Designing a Minibinder for a GyrI-like Protein

The target is a GyrI-like domain-containing protein from Actinomycetes.

Target sequence: MPQIIELPERPYVGVRRTITMTTFGLVADRIGEIIGWLAERGVPIAGAPFLRYESIDLAADRLVVQAGVPVPEPVEAEGDLFAATLPAGRYATVTHHGHPDELRHVIESLLKWGAEQGLEWDMTEKDGAEHWGCRLELFQTDPRVEPDPHNWDTDLQFRLA

Starting binder sequence: NRRRGLSREGLRHLLAALGRFIEMYERNVKKYEKQGDEEAAEYARERLEYNKELFDEYSELLD

In silico complex, binder last:
């Protein structure tokens, strides 16, 4: 069931890429690199890795997406890695228990639920593209413990205006 | 070095991300082979292999 929660600023280390629907690997494959980079510096991980969708232009097949790894406190990053914070505020959230292929329908339901509740997303549409303040997909399940992807948990966190 | 700064919790988070992308790439390989898009299929195969190797490597650290 979707919920509205108040979240604080949350520091993370990330990488950003302009990608297409078929090239998520340009950003997603970097999560392991970020975790290794943090480990070399003795920085602990504060939560689940995530994808953060900054802009979505499906007609042009162009997305600006970050991969991020939460940290307990801000760190100085280098190269094309950056340090940032997820903005504080209200988020509409839902945990999907099921196969990741179902996420499109879960997202559609969350957006419909928000409209039915009279909520406004922290999103601006310009020239056919959506620009989100903070739209997250967080990976919660250890596949060694749960190898069946129909039992995986994925958290969605979409910031409200 | 594999154990520099990695906790069991950190490794579990890494494995969660790798597992998710392995599943995605396995499906992408099948999809693009069926569509005859050899360039996209080869990209997905390379990413699948890379992520599987990392998954296996980090899984051994938890054992």

All structures and binding effects described here are predicted by computation, and none has been measured.

1. The first candidate carries R4L and A17E, and it is predicted to bind more loosely than the incumbent, the best design so far, which is here the starting binder. The binder's Arg4, in a loop, only grazes target Ala39 and Glu40, while its Ala17, in helix 1, rests against target Ile31 and Pro49. The candidate has no reliable bound structure, so its contacts cannot tell us which substitution is responsible. Neither is kept.

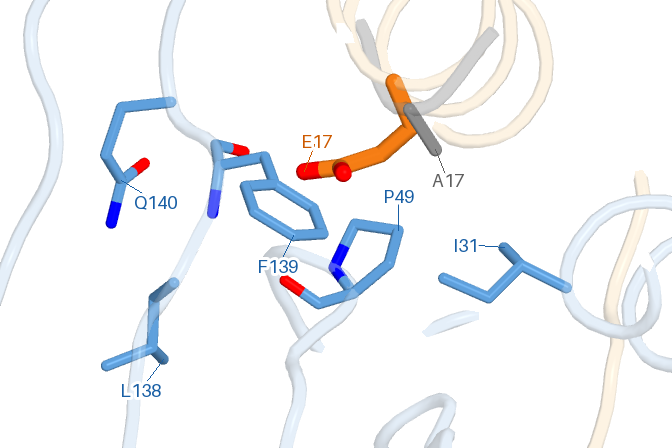
A17E, with the variant laid onto the earlier design's pose, showing the old side chain in gray, the new one in orange and target residues, including Ile31 and Pro49, in blue. Throughout, dashed lines are the polar contacts of just the one model drawn; the text goes by what most predictions agree on, which may be fewer bonds.

2. The binder bearing R12K and F55W is predicted to underperform the incumbent, which stays. Binder Arg12, in helix 1, only brushes target Asp142, whereas binder Phe55, in helix 2, lies against target Pro143 and Arg144. The model cannot place the candidate with confidence. Lysine preserves the charge, so the bulk of tryptophan is a reasonable suspect, but the two effects cannot be separated.

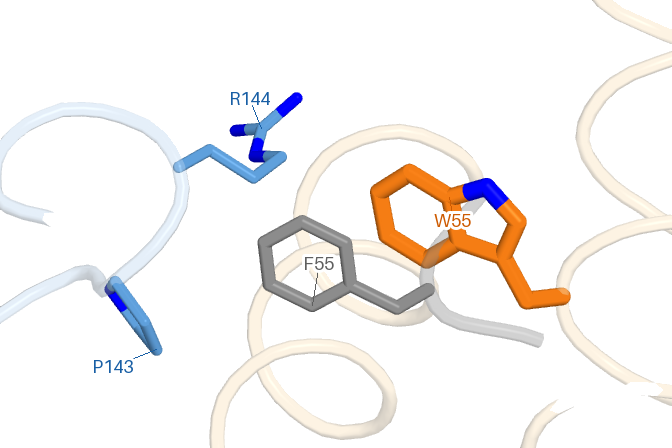
F55W beside target Pro143 and Arg144.

3. Variant Y25L behaves in the model as a compromised binder and is dropped. Tyr25, in the binder's first helix, both leans on target Asp29 and forms a hydrogen bond with it. Leucine has neither the ring nor the hydroxyl, and no dependable complex emerges. We can infer that this acidic spot prefers a hydrogen bond donor to plain hydrocarbon.

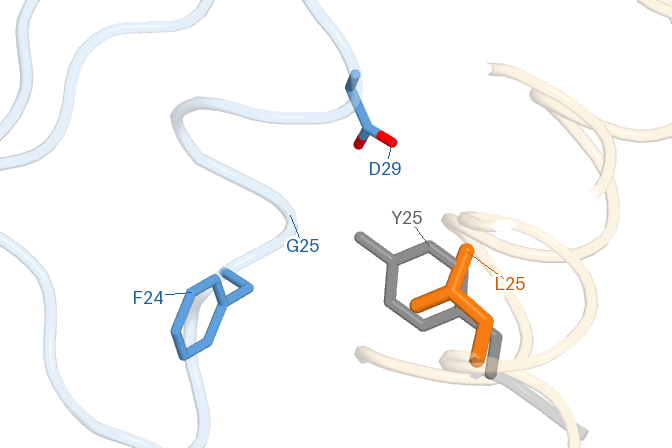
Y25L with target Phe24, Gly25 and Asp29.

4. After L15V and R47Y, the binder is expected to bind more loosely, so the incumbent stands. Binder Leu15, in helix 1, sits against target Arg144, and binder Arg47, in helix 2, forms a salt bridge with target Asp29. Valine is shorter than leucine and less suited to a helix, while tyrosine cannot supply a positive charge. Either could explain why the candidate finds no convincing placement.

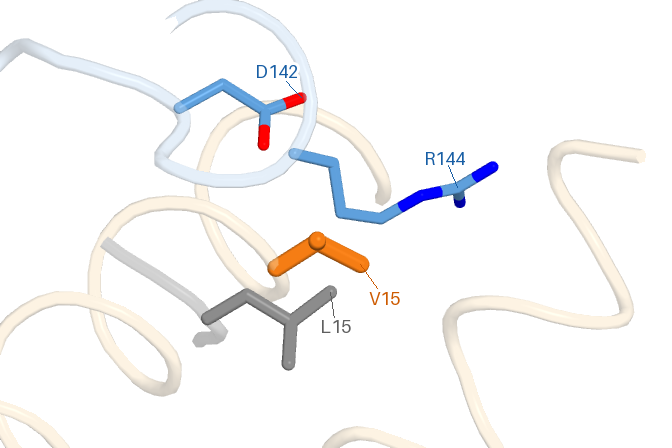
L15V near target Asp142 and Arg144.

5. For L14K, the model expects binding to fall, and the substitution is discarded. Leu14, in the binder's first helix, makes a hydrophobic contact with target Ile35. With lysine there, the bound arrangement becomes uncertain. A plausible reason is the cost of drawing a charged group out of water to sit beside a nonpolar side chain.

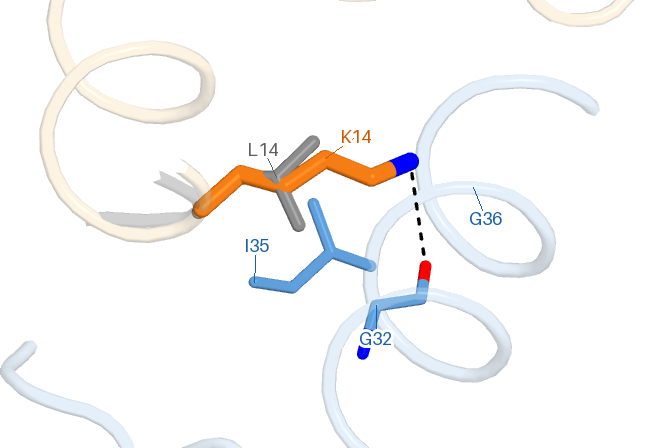
L14K alongside target Gly32, Ile35 and Gly36.

6. The substitution under evaluation is F21W, and the resulting binder is predicted to be about as tight as the incumbent, which is retained. Either ring at this helix 1 position meets target Ala28, Ile31 and Phe139. Tryptophan adds a hydrogen bond to the backbone of target Ala28, but binder Ala17 loses touch with target Pro49. The site seems to accept a larger aromatic, with the gain and loss perhaps cancelling.

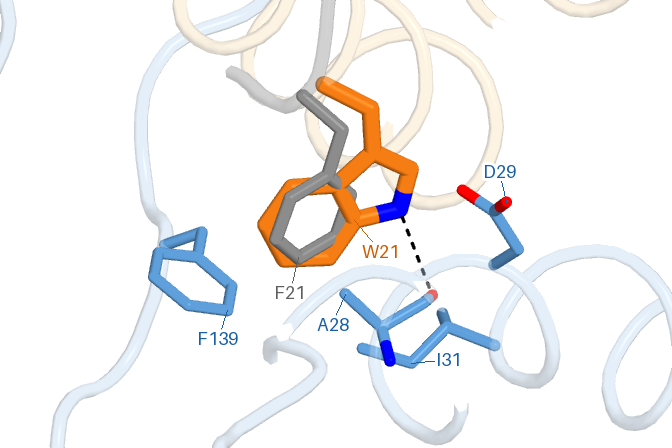
F21W among target Ala28, Asp29, Ile31 and Phe139.

7. The binder bearing R2F and H13W is predicted to outperform the incumbent by a wide margin, and it takes over. Binder His13, in helix 1, touches target Gly47, Ala48 and Pro49; tryptophan keeps those contacts and also reaches target Ile45 and Gln140. In the binder's opening loop, Arg2 has no stable partner, whereas Phe2 settles against target Gly36. Broad rings suit the backbone left exposed by glycine and alanine, which may explain the gain, although the credit belongs to the pair.

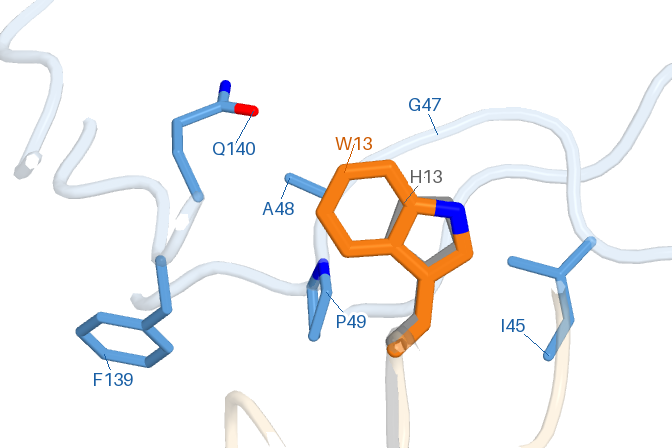
H13W with target Ile45, Gly47, Ala48, Pro49 and Gln140.

8. Variant R20K is modelled as a severely compromised binder and is rejected. In the new incumbent, Arg20 of helix 1 lies against target Pro100 and Phe139, but lysine retains only Phe139. Elsewhere, binder Tyr25 leaves target Asp29 for the backbone of Gly25, binder Leu6 leaves target Ala39, and binder Ala16 picks up target Phe139. Since the charge is unchanged, the flat shape of arginine's guanidinium group may be what counts.

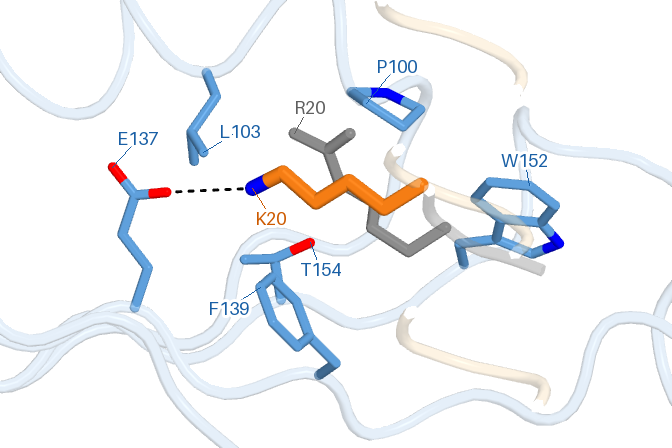
R20K amid target Pro100, Glu137, Phe139 and Trp152.

9. After Y32H, the prediction is for looser binding, and tyrosine stays. Both residues at this helix 1 position contact target Thr22. Meanwhile, binder Tyr25 gains a hydrogen bond to the backbone of target Gly25 and no longer rests against Asp29. The smaller, more polar histidine may cover the threonine less well, but the contacts offer no clear explanation.

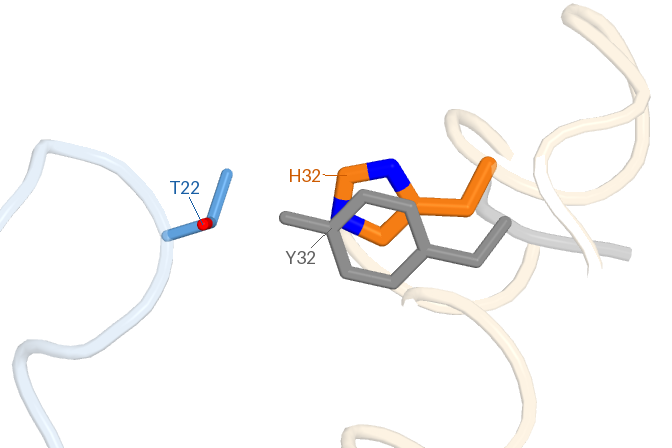
Y32H next to target Thr22.

10. For L6D, the model expects binding to decline, so the incumbent remains. Leu6, in the binder's opening loop, touches target Ala39, while aspartate finds no lasting partner. Binder Phe2 also loses target Gly36, and binder Arg12 loses a salt bridge with target Asp142. The new negative charge may unsettle the loop and the start of helix 1, spreading the cost beyond its own position.

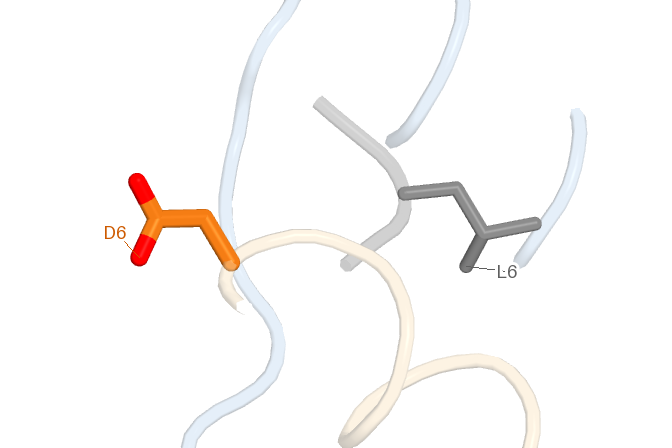
L6D, with the old binder laid onto the new pose and no target residue near enough to draw.

11. Here R20H is evaluated, and the result is a predicted tighter binder that becomes the incumbent. Histidine keeps both target Pro100 and Phe139 in contact with helix 1, while binder Tyr25 loses its packing against target Asp29. No new contact accounts for the gain. Comparing arginine, lysine and the mostly neutral histidine suggests that this site values a planar group more than a positive charge.

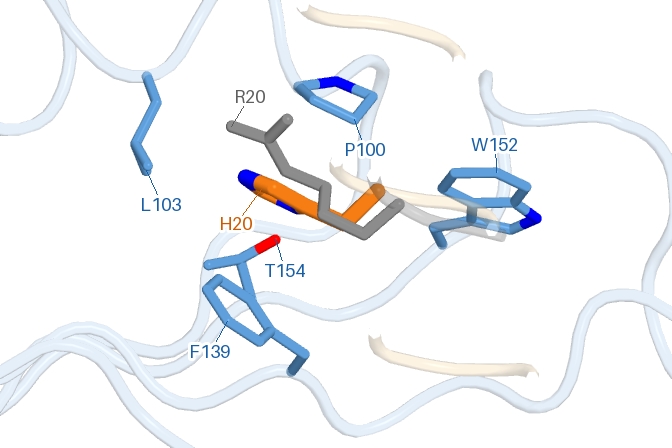
R20H with target Pro100, Leu103, Phe139 and Trp152.

12. The binder bearing R12M and L14T falls far short of the incumbent in the prediction and is set aside. In helix 1, Arg12 lies against target Asp142, and Leu14 against target Gly32 and Ile35; their replacements only skim those partners. Binder Tyr25 also loses its hydrogen bond to target Asp29. New contacts from binder His20 to target Trp152 and from binder Tyr50 to target Asp29 do not compensate. Losing either the charge beside an aspartate or the hydrophobic bulk beside an isoleucine could be to blame.

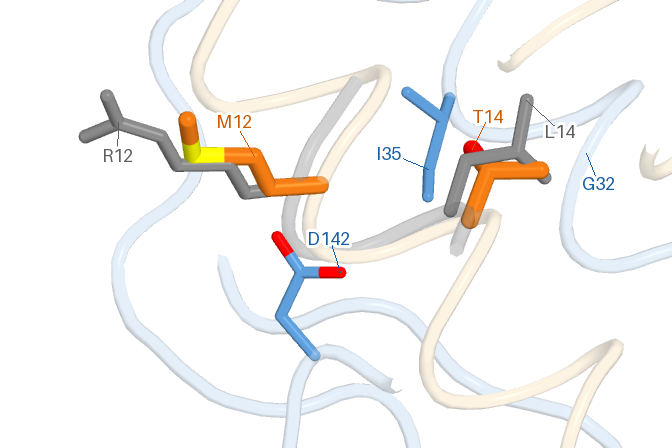
L14T and R12M with target Gly32, Ile35 and Asp142.

13. The variant with A16M and F55Y behaves as a much poorer binder in the model and is not carried forward. Binder Ala16, in helix 1, is just within reach of target Phe139, Thr141, Asp142 and Pro143, and binder Phe55, in helix 2, rests on that same proline. The candidate yields no trustworthy complex. Methionine may crowd a narrow space, or the tyrosine hydroxyl may fit poorly by the proline.

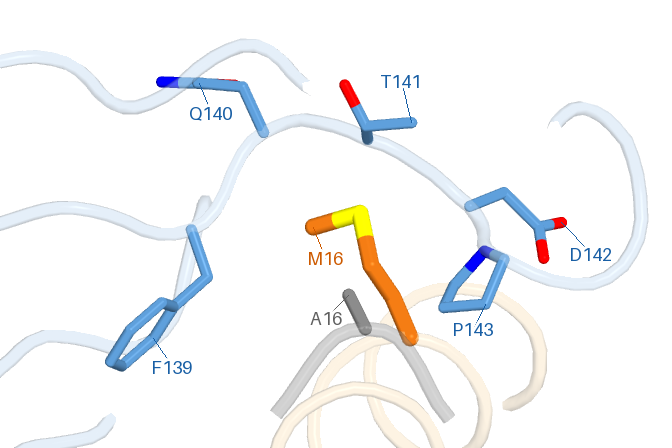
A16M beside the target stretch from Phe139 to Pro143.

14. After R3N and L62Q, the binder is expected to bind more tightly, and it replaces the incumbent. Both positions lie in the binder's terminal loops. Arg3 grazes target Gly32, Glu33 and Gly36, whereas Asn3 has no regular partner, and Gln62 only brushes target Arg144, which Leu62 leans on. Binder Ser59 and Asp63 lose their bonds to that arginine, and binder Leu6 leaves target Ala39. In exchange, binder Leu11 meets target Arg144, binder Leu15 meets target Pro143, and binder Arg12 hydrogen bonds to the backbone of target Gln140. Looser ends may let helix 1 seat better, though neither substitution is tested alone.

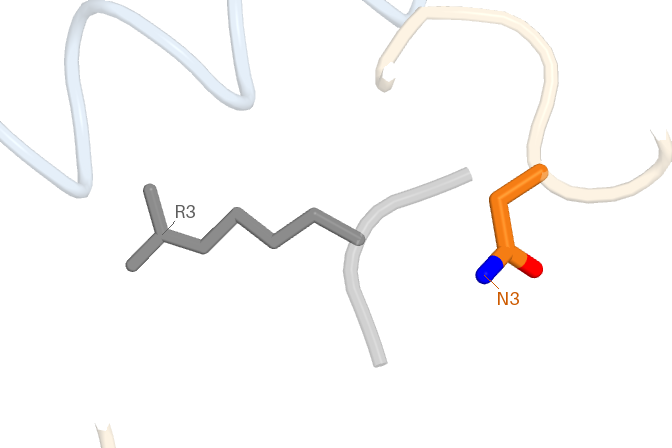
R3N, with the old binder laid onto the new pose and no target residue within drawing range.

15. For Y32F and Y50F, the model expects binding to hold, and the incumbent keeps its place. Phe32, in the binder's first helix, still touches target Thr22, while Phe50, in its second, gives up a faint contact with target Asp29. Binder Tyr43 loses its contact with target Thr22 and its hydrogen bond to the Gly25 backbone. Both removed hydroxyls appear dispensable, and alongside Y32H this suggests that position 32 mainly needs a hydrophobic ring.

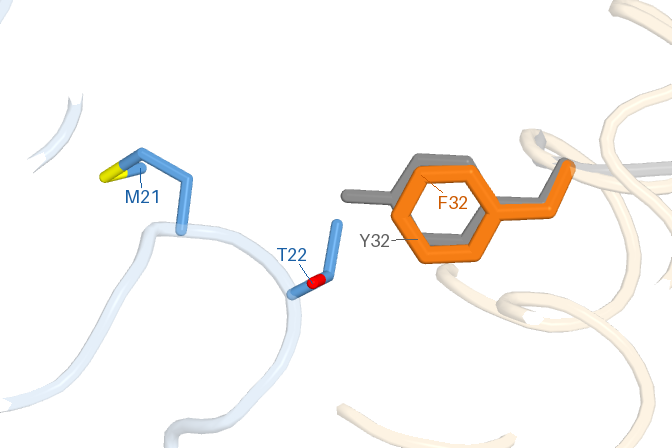
Y32F near target Met21 and Thr22.

16. Now A17E is evaluated alone, and the resulting binder is predicted to be about as tight as the incumbent, so alanine stays. Glutamate keeps the helix 1 contact with target Ile31, adds Pro49 and hydrogen bonds to the backbone of target Gly32. Binder Ser59 touches target Arg144, but binder Phe21 loses target Ile31, perhaps offsetting the gains. Glutamate is thus tolerated here, and the first candidate's result may reflect either R4L or the different surrounding sequence.

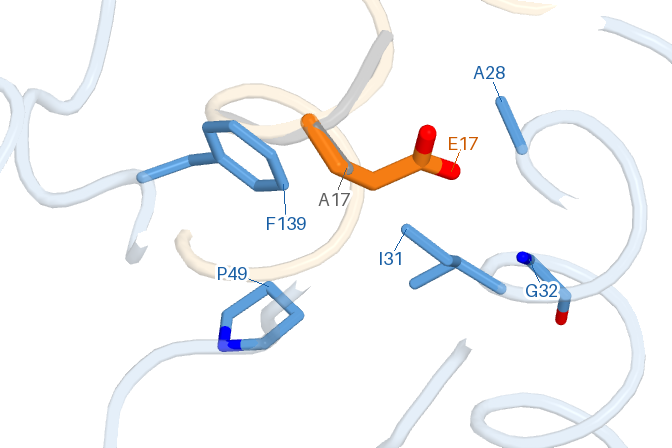
A17E among target Ala28, Ile31, Gly32, Pro49 and Phe139.

The best design overall is candidate 14, which carries R2F, R3N, H13W, R20H and L62Q. It is predicted to bind far better than the starting binder, and its interface is modelled with confidence.

Final binder sequence: NFNRGLSREGLRWLLAALGHFIEMYERNVKKYEKQGDEEAAEYARERLEYNKELFDEYSELQD

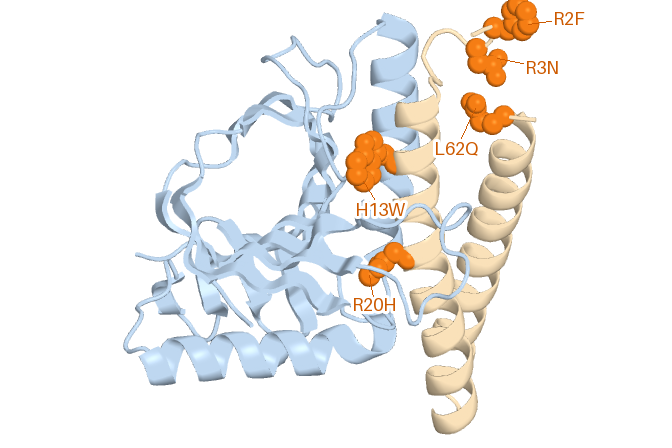
The whole final complex, with the target in pale blue, the binder in pale orange and the side chains that differ from the start as orange spheres.

The predictions favor an interface carried mainly by the binder's first helix and rich in flat side chains. They point to tryptophan at position 13, introduced together with Phe2, over the target loop from Ile45 to Pro49. Position 20 does best with histidine against target Pro100 and Phe139. Position 21 accepts phenylalanine or tryptophan beside target Ala28 and Ile31, and position 32 accepts tyrosine or phenylalanine on target Thr22. Binder Leu11, Leu15 and Phe55 provide nonpolar cover for target Pro143 and Arg144.

The favored design also supplies polar partners. Target Asp29 receives hydrogen bonds from binder Tyr25 and Asn51 and a salt bridge from binder Arg47, while binder Arg12 bonds to the backbone of target Gln140. Binder Glu23 pairs with target His99 and binder Arg27 with target Asp101, although no candidate probes those two positions.

The predictions argue against lysine at binder position 14 or 20, leucine at 25, histidine at 32 and aspartate at 6. Less certainly, because the evidence comes from paired substitutions, they discourage enlarging Ala16 or Phe55, shortening Leu14 or Leu15, and removing the charge of Arg12 or Arg47. Contacts made by the binder's ends appear expendable when helix 1 gains contacts in return.